User: The target is the copper chaperone CopZ from Flavobacteriales.

Target sequence: MKTSIIVQNLKCGGCAKTITNKISEISGITAINVDVENSVVSFSSDNTNSAIAVKNKLKSIGYPSIDDENTFTSKAKSFVSCATGKIS

Starting minibinder sequence: GQNLSHLSRPKRLRAEIADLQQSERDLIILKRQPKALIRKKKRMLKAGGLSKREARDTRDDIRETKMVIEIIIETIRRLKRRIRMLKRELAAQ

Computed backbone of the complex, before any changes:
């Protein structure tokens, strides 16, 4: 099952690495691709529940889908992550 | 991240400084956004119309928001220190 999610706050290559690392921890997720330019996270999943888990994980780490609310906490997580990646 | 390997060192330093300055501006703007929301939630708690669960959730949300603001403040401080260091390095070129 192939899924593509358009996300918010996806601005830099450091974000792509964080996203890949975090969603690869989810069982049944393979073929992860993060397209920063188009703000698209793509993957293959075993079932719908695994795909939902990825969407929820993305939201929790600061990359909500375009149809979800982009809360202050979500923006802050992504912007702080991007900034700290530049200075570490 | 940017690939700057083809630029001279002064050009790489200027590009890095500009990129960090943009991150700093974004965080400064973002830091201001939750102020009105926190005030509204504090008023809701004072009014006393929330259930026990709702009041607890509201207090937790205010606490989380304040903690995130503090993280933003610290990140801005780190950006300013790094920018200052890079500007000194650029001046030595």
């Amino acid at each position: 099952m192939k899924t593509s999610i358009i996300v918010q706050n996806l601005k830099c290559g450091g974000c792509a690495k964080t996203i890949t690392n975090k969603i690869s921890e989810i069982s049944g997720i393979t073929a992860i691709n993060v397209d920063v330019e188009n703000s698209v996270v793509s993957f293959s999943s075993d079932n719908t529940n695994s795909a939902i888990a990825v969407k929820n994980k993305l939201k929790s780490i600061g990359y909500p889908s375009i149809d979800d609310e982009n809360t202050f906490t979500s923006k802050a997580k992504s912007f702080v992550s991007c900034a700290t990646g530049k200075i570490s | 991240g940017q690939n700057l390997s083809h630029l001279s060192r002064p050009k790489r330093l200027r590009a890095e400084i500009a990129d960090l300055q943009q991150s700093e501006r974004d965080l400064i703007i973002l830091k201001r956004q939750p102020k009105a929301l926190i005030r509204k939630k504090k008023r809701m708690l004072k009014a006393g119309g929330l259930s026990k669960r709702e009041a607890r959730d509201t207090r937790d949300d205010i606490r989380e928001t304040k903690m995130v603001i503090e993280i933003i403040i610290e990140t801005i401080r780190r950006l300013k220190r790094r920018i200052r260091m890079l500007k000194r390095e650029l001046a030595a070129q």

Advisor: Every structure and every effect on binding described here is a computer prediction, not a measurement.

User: What does G1N/L79R do to the binder in the first round?

Advisor: It makes a far poorer predicted binder, so the starting sequence remains the working design. The binder's Gly1 only grazes target Gly13, whereas Leu79, on its second helix, rests against target Ala83 and Ile87. The variant cannot be placed reliably. A charged arginine on that nonpolar patch is the likelier cause, though the substitutions are not separated.

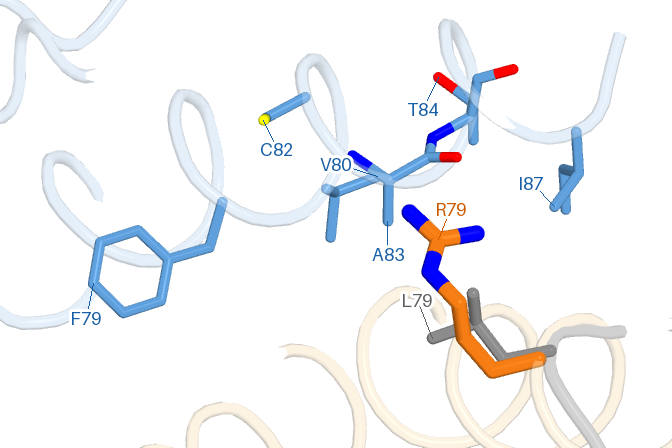
L79R overlaid on the earlier pose, with the old side chain gray, the new one orange and target residues, including Ala83 and Ile87, blue. Only one of the repeated predictions is pictured each time, with dashes for its possible hydrogen bonds; only those that persist from model to model count as bonds in the text.

User: What about D26L/L27Q/L30Y?

Advisor: The modelled interaction gets much weaker, and the set is dropped. All three original residues, on the binder's first helix, meet target Phe79, and Leu30 also reaches target Phe72, Lys75 and Ala76. No dependable arrangement emerges afterwards, perhaps because a polar glutamine and a bulky tyrosine spoil the fit around the Phe79 ring.

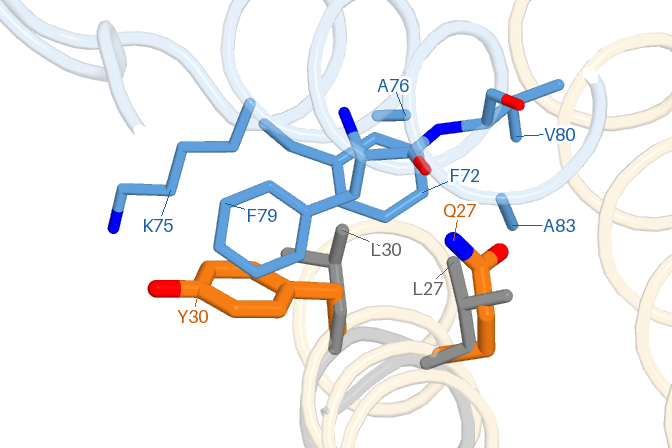
L30Y and L27Q on the earlier pose, near target Phe72, Ala76 and Phe79.

User: How does L20V/I71E/R78M fare?

Advisor: It is superior by the score and becomes the working design. Binder position 20 moves its contact from target Lys86 to Ile87, and Met78 settles against Ile87, which the arginine only brushed. Binder Glu71 keeps the contact with target Val80. Elsewhere, target Phe72 gains binder Gln33 but loses Thr65 and Val68, and binder Ile72 leaves target Ala76. More nonpolar cover for Ile87 may explain the gain, but no single substitution can take the credit.

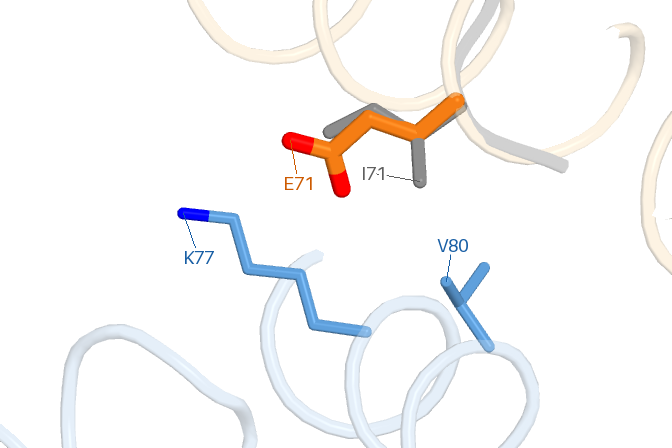
I71E near target Lys77 and Val80, with the old binder laid onto the new pose.

User: And S23V/P34D on top of that?

Advisor: This is a much poorer predicted binder, and it is set aside. Binder Ser23 hydrogen-bonds to target Lys86, and binder Pro34 lies against target Phe72. Valine lacks the hydroxyl for that bond, and aspartate brings charge to an aromatic surface. Either could explain why the variant has no trustworthy placement.

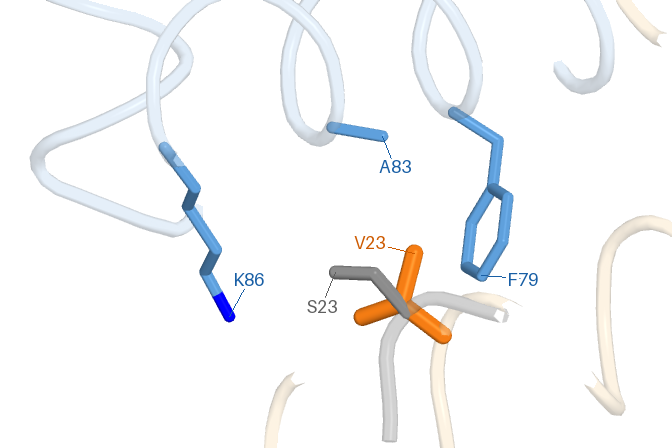
S23V with target Phe79, Ala83 and Lys86.

User: What happens with T65S?

Advisor: The score is about level, so the working design keeps threonine. Neither side chain at binder position 65 touches the target consistently, which may be why losing a methyl group matters little. A hydrogen bond appears between binder Glu64 and target Thr73, without evident benefit.

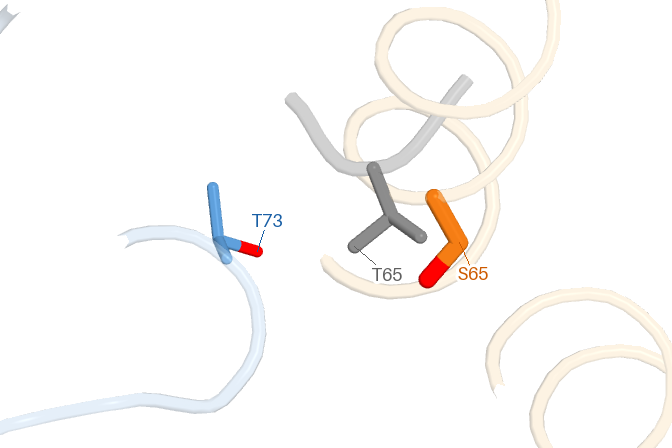
T65S with target Thr73.

User: What comes of L30Y/E71W/T75M?

Advisor: It is far inferior by the score and is not kept. In the working design, Leu30 contacts target Phe72, Ala76 and Phe79, Glu71 meets target Val80, and Thr75 skims target Val80, Ala83 and Thr84. All three replacements are larger, so crowding is plausible, but the modelled complex is too uncertain to show it.

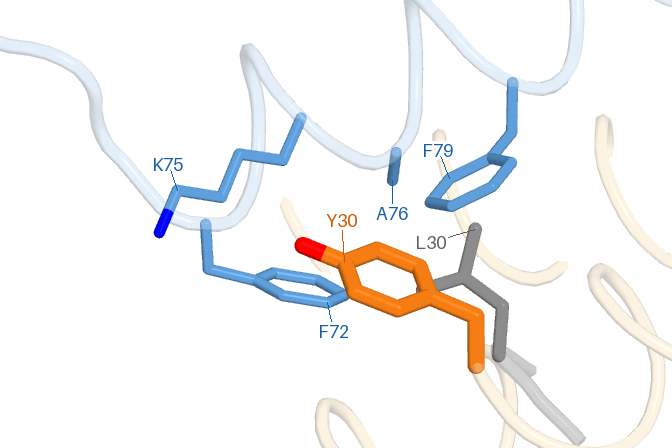
L30Y among target Phe72, Lys75, Ala76 and Phe79.

User: How about L27R/L79A?

Advisor: The modelled interaction weakens sharply, and the pair is discarded. Binder Leu27 sits against target Phe79, and binder Leu79 against target Ala83 and Ile87. Arginine adds charge at the first site while alanine removes bulk at the second. With no reliable pose for the variant, both are suspects.

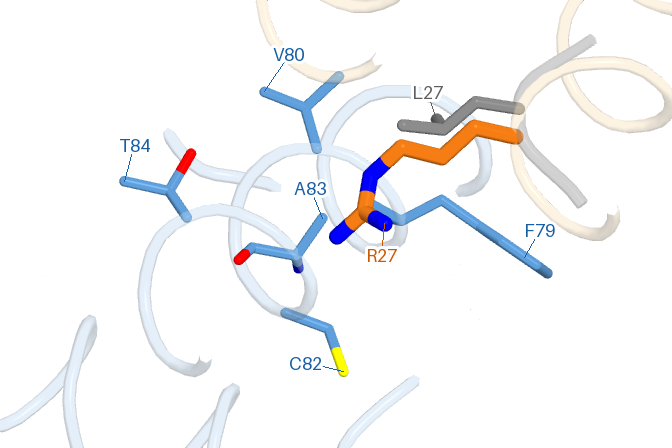
L27R on the earlier pose, near target Phe79, Val80 and Ala83.

User: What does the round with T75R/L79K/R82M give?

Advisor: A far poorer predicted binder, leaving the working design as it is. These positions follow one face of the binder's second helix, with Thr75 lightly touching the target and Leu79 and Arg82 both meeting target Ile87. The variant finds no convincing placement, possibly because its new positive charges face mostly nonpolar side chains.

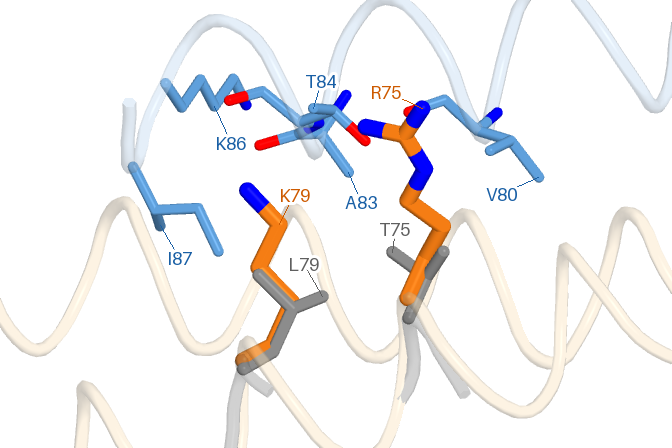
T75R and L79K on the earlier pose, with target Val80, Ala83, Thr84 and Ile87.

User: And V20A/S23E/L79V?

Advisor: By the score it is much inferior, so it is dropped. Binder Val20 and Leu79 both contact target Ile87, and both get shorter. Glutamate replaces the serine that bonds to target Lys86. It could in principle form a salt bridge there, but no dependable structure supports that, and the smaller side chains may leave Ile87 exposed.

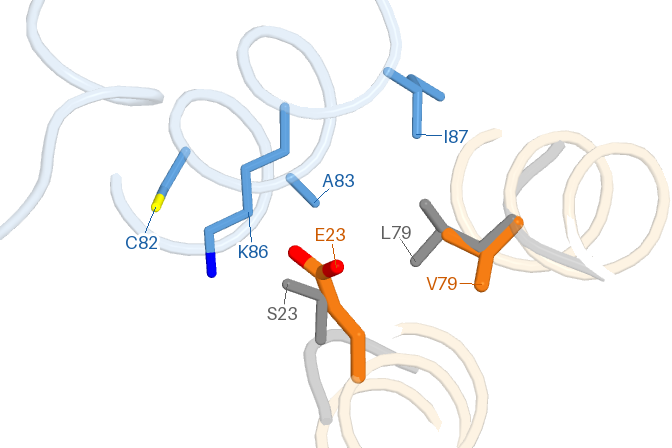
S23E and L79V with target Ala83, Lys86 and Ile87.

User: What does E64D do?

Advisor: The modelled interaction is essentially unchanged, and glutamate stays. Binder Glu64 makes only glancing contact with target Thr73, and the shorter aspartate has no lasting partner. The charge is preserved, and that light contact seems to contribute little.

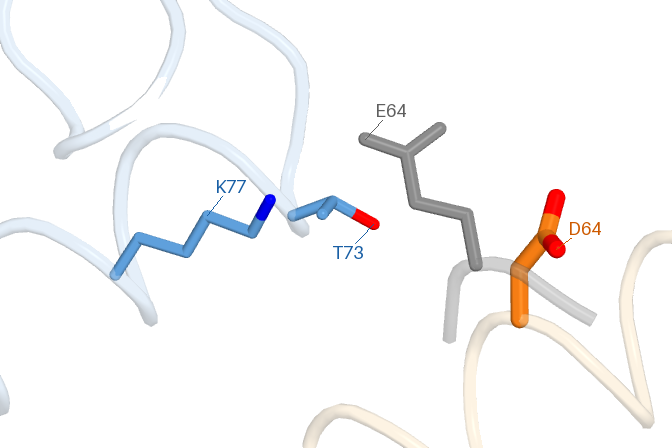
E64D with target Thr73 and Lys77.

User: How does P34Y/E64H compare?

Advisor: It is a poorer predicted binder and is not adopted. The binder takes a different pose: where its Pro34 lay against target Phe72, Tyr34 merely brushes target Ala83, and its His64 has no stable contact. The large ring may not fit beside Phe72, although histidine could share the blame.

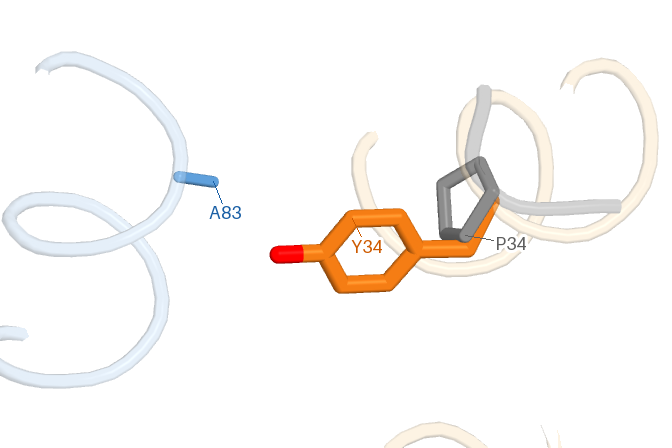
P34Y near target Ala83, with the old binder laid onto the new pose.

User: What about L30V/L79G?

Advisor: The modelled interaction becomes far weaker, and the pair is rejected. Valine shortens the binder side chain facing target Phe72, Ala76 and Phe79, while glycine removes the one facing target Ala83 and Ile87. The variant's placement is uncertain. Glycine also tends to destabilize helices, making it chemically the more drastic change.

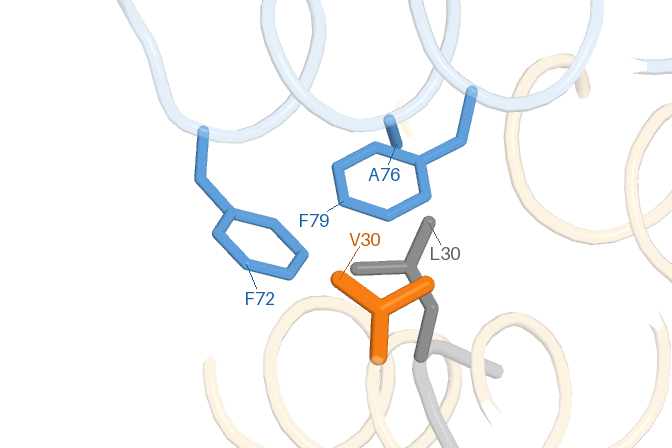
L30V on the earlier pose, with target Phe72, Ala76 and Phe79.

User: What is the result of E64D/M78F?

Advisor: It is far inferior by the score, so the working design stands. Binder Asp64 again has no regular partner, Phe78 contacts target Ile87 as methionine did, and binder Glu71 loses target Val80. Since E64D alone made little difference, phenylalanine is the probable cause. Its rigid ring may disturb how the helix sits.

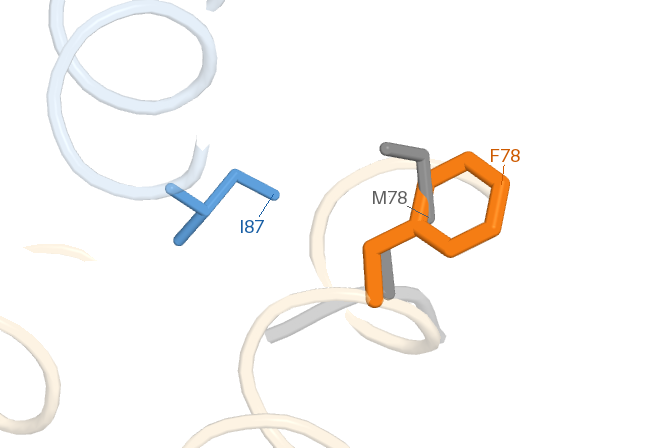
M78F beside target Ile87.

User: And D26N/Q33F/L79K?

Advisor: That gives a much poorer predicted binder, which is left behind. Beforehand, binder Asp26 meets target Phe79, and binder Gln33 meets target Phe72. Afterwards, no contacts can be assigned with confidence. Lysine facing target Ala83 and Ile87 fits the pattern of losses whenever binder Leu79 is replaced, though the other substitutions may contribute.

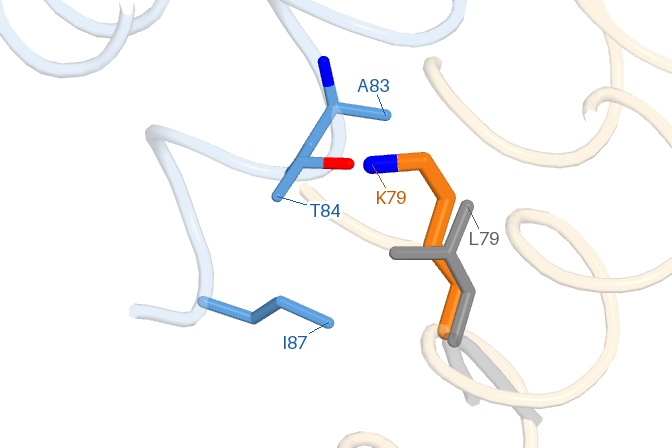
L79K on the earlier pose, with target Ala83, Thr84 and Ile87.

User: How does V68D/T75M turn out?

Advisor: The modelled interaction gets much weaker, and neither substitution is kept. Binder Val68 touched target Thr73; in a shifted pose, Asp68 hydrogen-bonds to it and meets target Phe72. Binder Met75 reaches target Ala76, and binder Leu30 trades target Phe72 for Lys75. Meanwhile, binder Glu71 and Arg82 lose target Val80 and Ile87, respectively. The new contacts apparently fail to offset the lost packing.

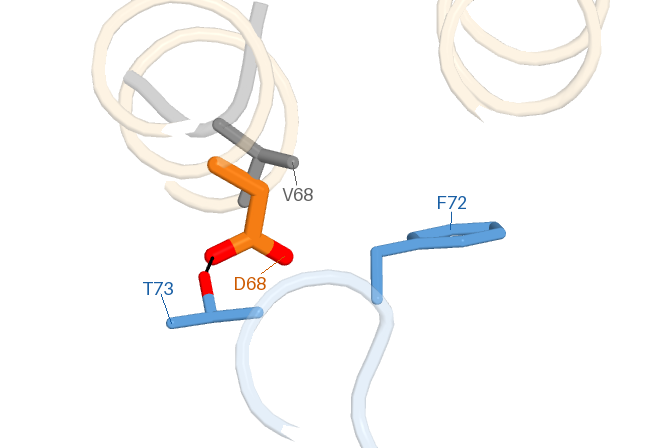
V68D with target Phe72 and Thr73, the old binder laid onto the new pose.

User: What does L27F/E71M/L79Q do?

Advisor: It is much inferior by the score and goes no further. The original binder residues cover target Phe79, Val80, Ala83 and Ile87, and the variant has no credible pose. Phenylalanine and methionine are nonpolar but differently shaped from what they replace, while glutamine puts a polar amide in leucine's place. Their effects cannot be separated.

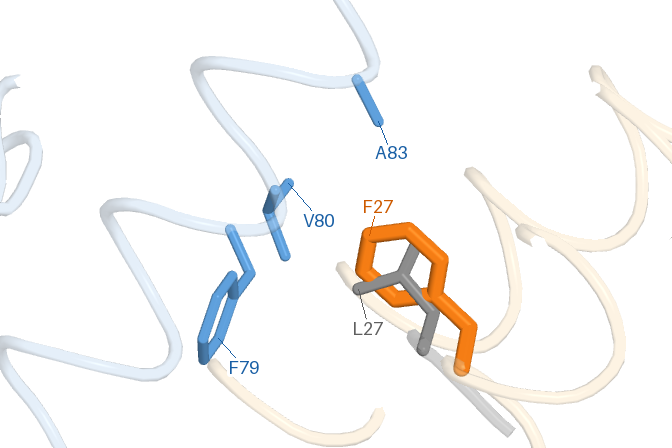
L27F with target Phe79, Val80 and Ala83.

User: What about L30V/M78R?

Advisor: This is a better predicted binder, and it becomes the working design. Binder Val30 retains target Ala76 and Phe79 but gives up Phe72. Binder Arg78, the starting residue restored, lies against target Ile87 as methionine did. These contacts do not explain the gain. The result does suggest that L79G drove the loss with L30V/L79G, and that methionine is not essential at position 78.

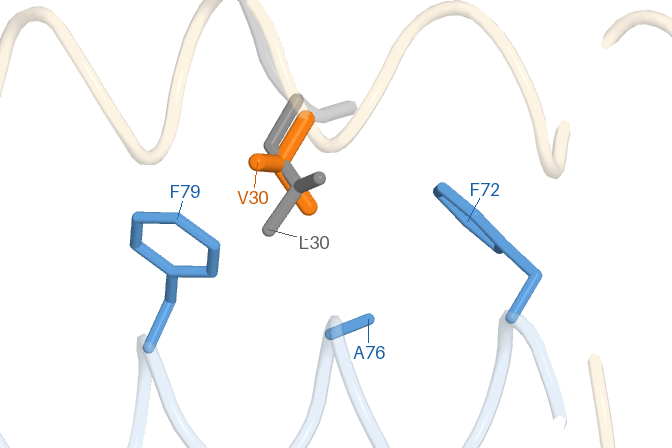
L30V with target Phe72, Ala76 and Phe79.

User: How does L79D fare?

Advisor: The modelled interaction is far weaker, so leucine stays. This round isolates binder position 79: replacing the leucine against target Ala83 and Ile87 is enough to leave no reliable pose. Aspartate is short and costly to bury. Together with the earlier variants, this suggests the site needs both nonpolar character and leucine's reach.

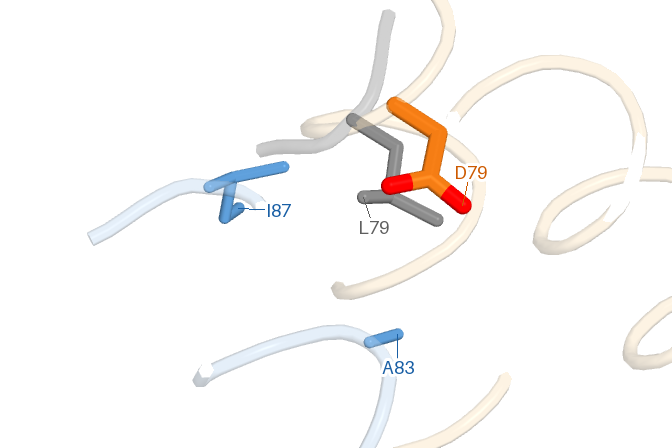
L79D with target Ala83 and Ile87.

User: And P34S?

Advisor: It is superior by the score and joins the working design. Binder Ser34 contacts target Phe72 just as proline did, so the contact alone offers no explanation. Serine may relieve proline's strain on the first helix while staying small and uncharged, unlike the tyrosine and aspartate tried there.

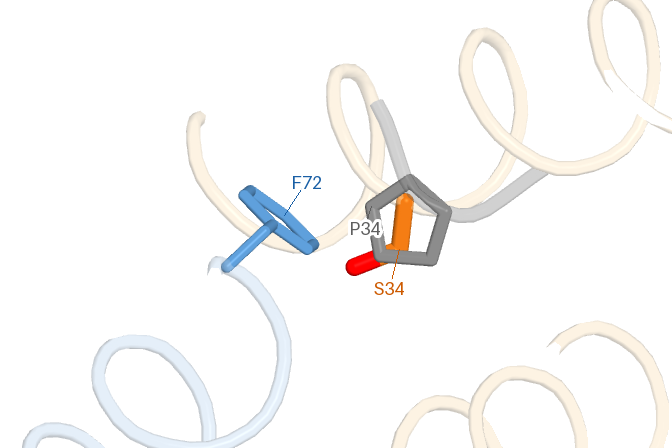
P34S beside target Phe72.

User: Which design is best overall?

Advisor: The current working design, which carries L20V/L30V/P34S/I71E relative to the start. It is a far better predicted binder than the starting sequence, with a confidently modelled interface.

Final sequence: GQNLSHLSRPKRLRAEIADVQQSERDLIIVKRQSKALIRKKKRMLKAGGLSKREARDTRDDIRETKMVIEEIIETIRRLKRRIRMLKRELAAQ

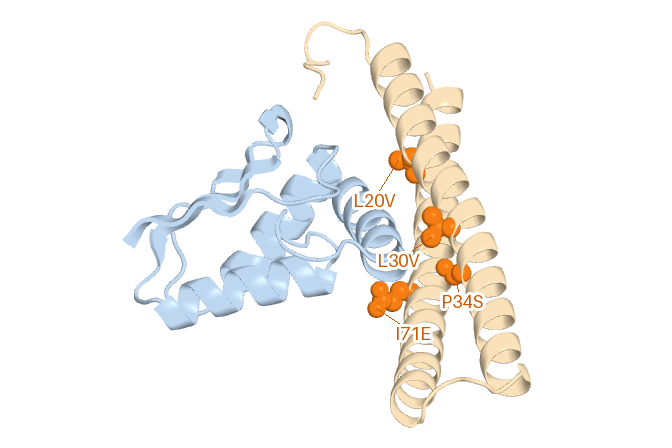
The final complex, with the target pale blue, the binder pale orange and side chains that differ from the start as orange spheres.

User: What does this target want from a binder?

Advisor: The predictions favor two helices covering the target's largely nonpolar helical surface from Phe72 to Ile87. The clearest preference is binder Leu79 against target Ala83 and Ile87. Every variant replacing it fares far worse, although only aspartate is tested alone. Binder Val20, Arg78 and Arg82 complete the cover of Ile87, and position 78 appears to suit a long, flexible side chain.

In the middle, the favored design sets aliphatic Leu27 and Val30, along with Asp26, against target Phe79. Binder Leu27 and Glu71 meet target Val80, and binder Val68 meets target Ala76 and Lys77. Binder Gln33, Ser34 and Leu37 surround target Phe72, with small, neutral serine preferred at 34. The target's lysines get polar partners: binder Asp19 and Ser23 form a salt bridge and hydrogen bonds with Lys86, and binder Glu64 pairs with Lys77.

Binder positions 64 and 65 tolerate conservative substitutions. The predictions argue against charged, polar or smaller residues at 79 and phenylalanine at 78. Less certainly, since those substitutions come in combinations, they disfavor polar or aromatic residues at 27, tyrosine at 30 or 34, aspartate at 34 or 68, larger residues at 75, and the loss of Ser23.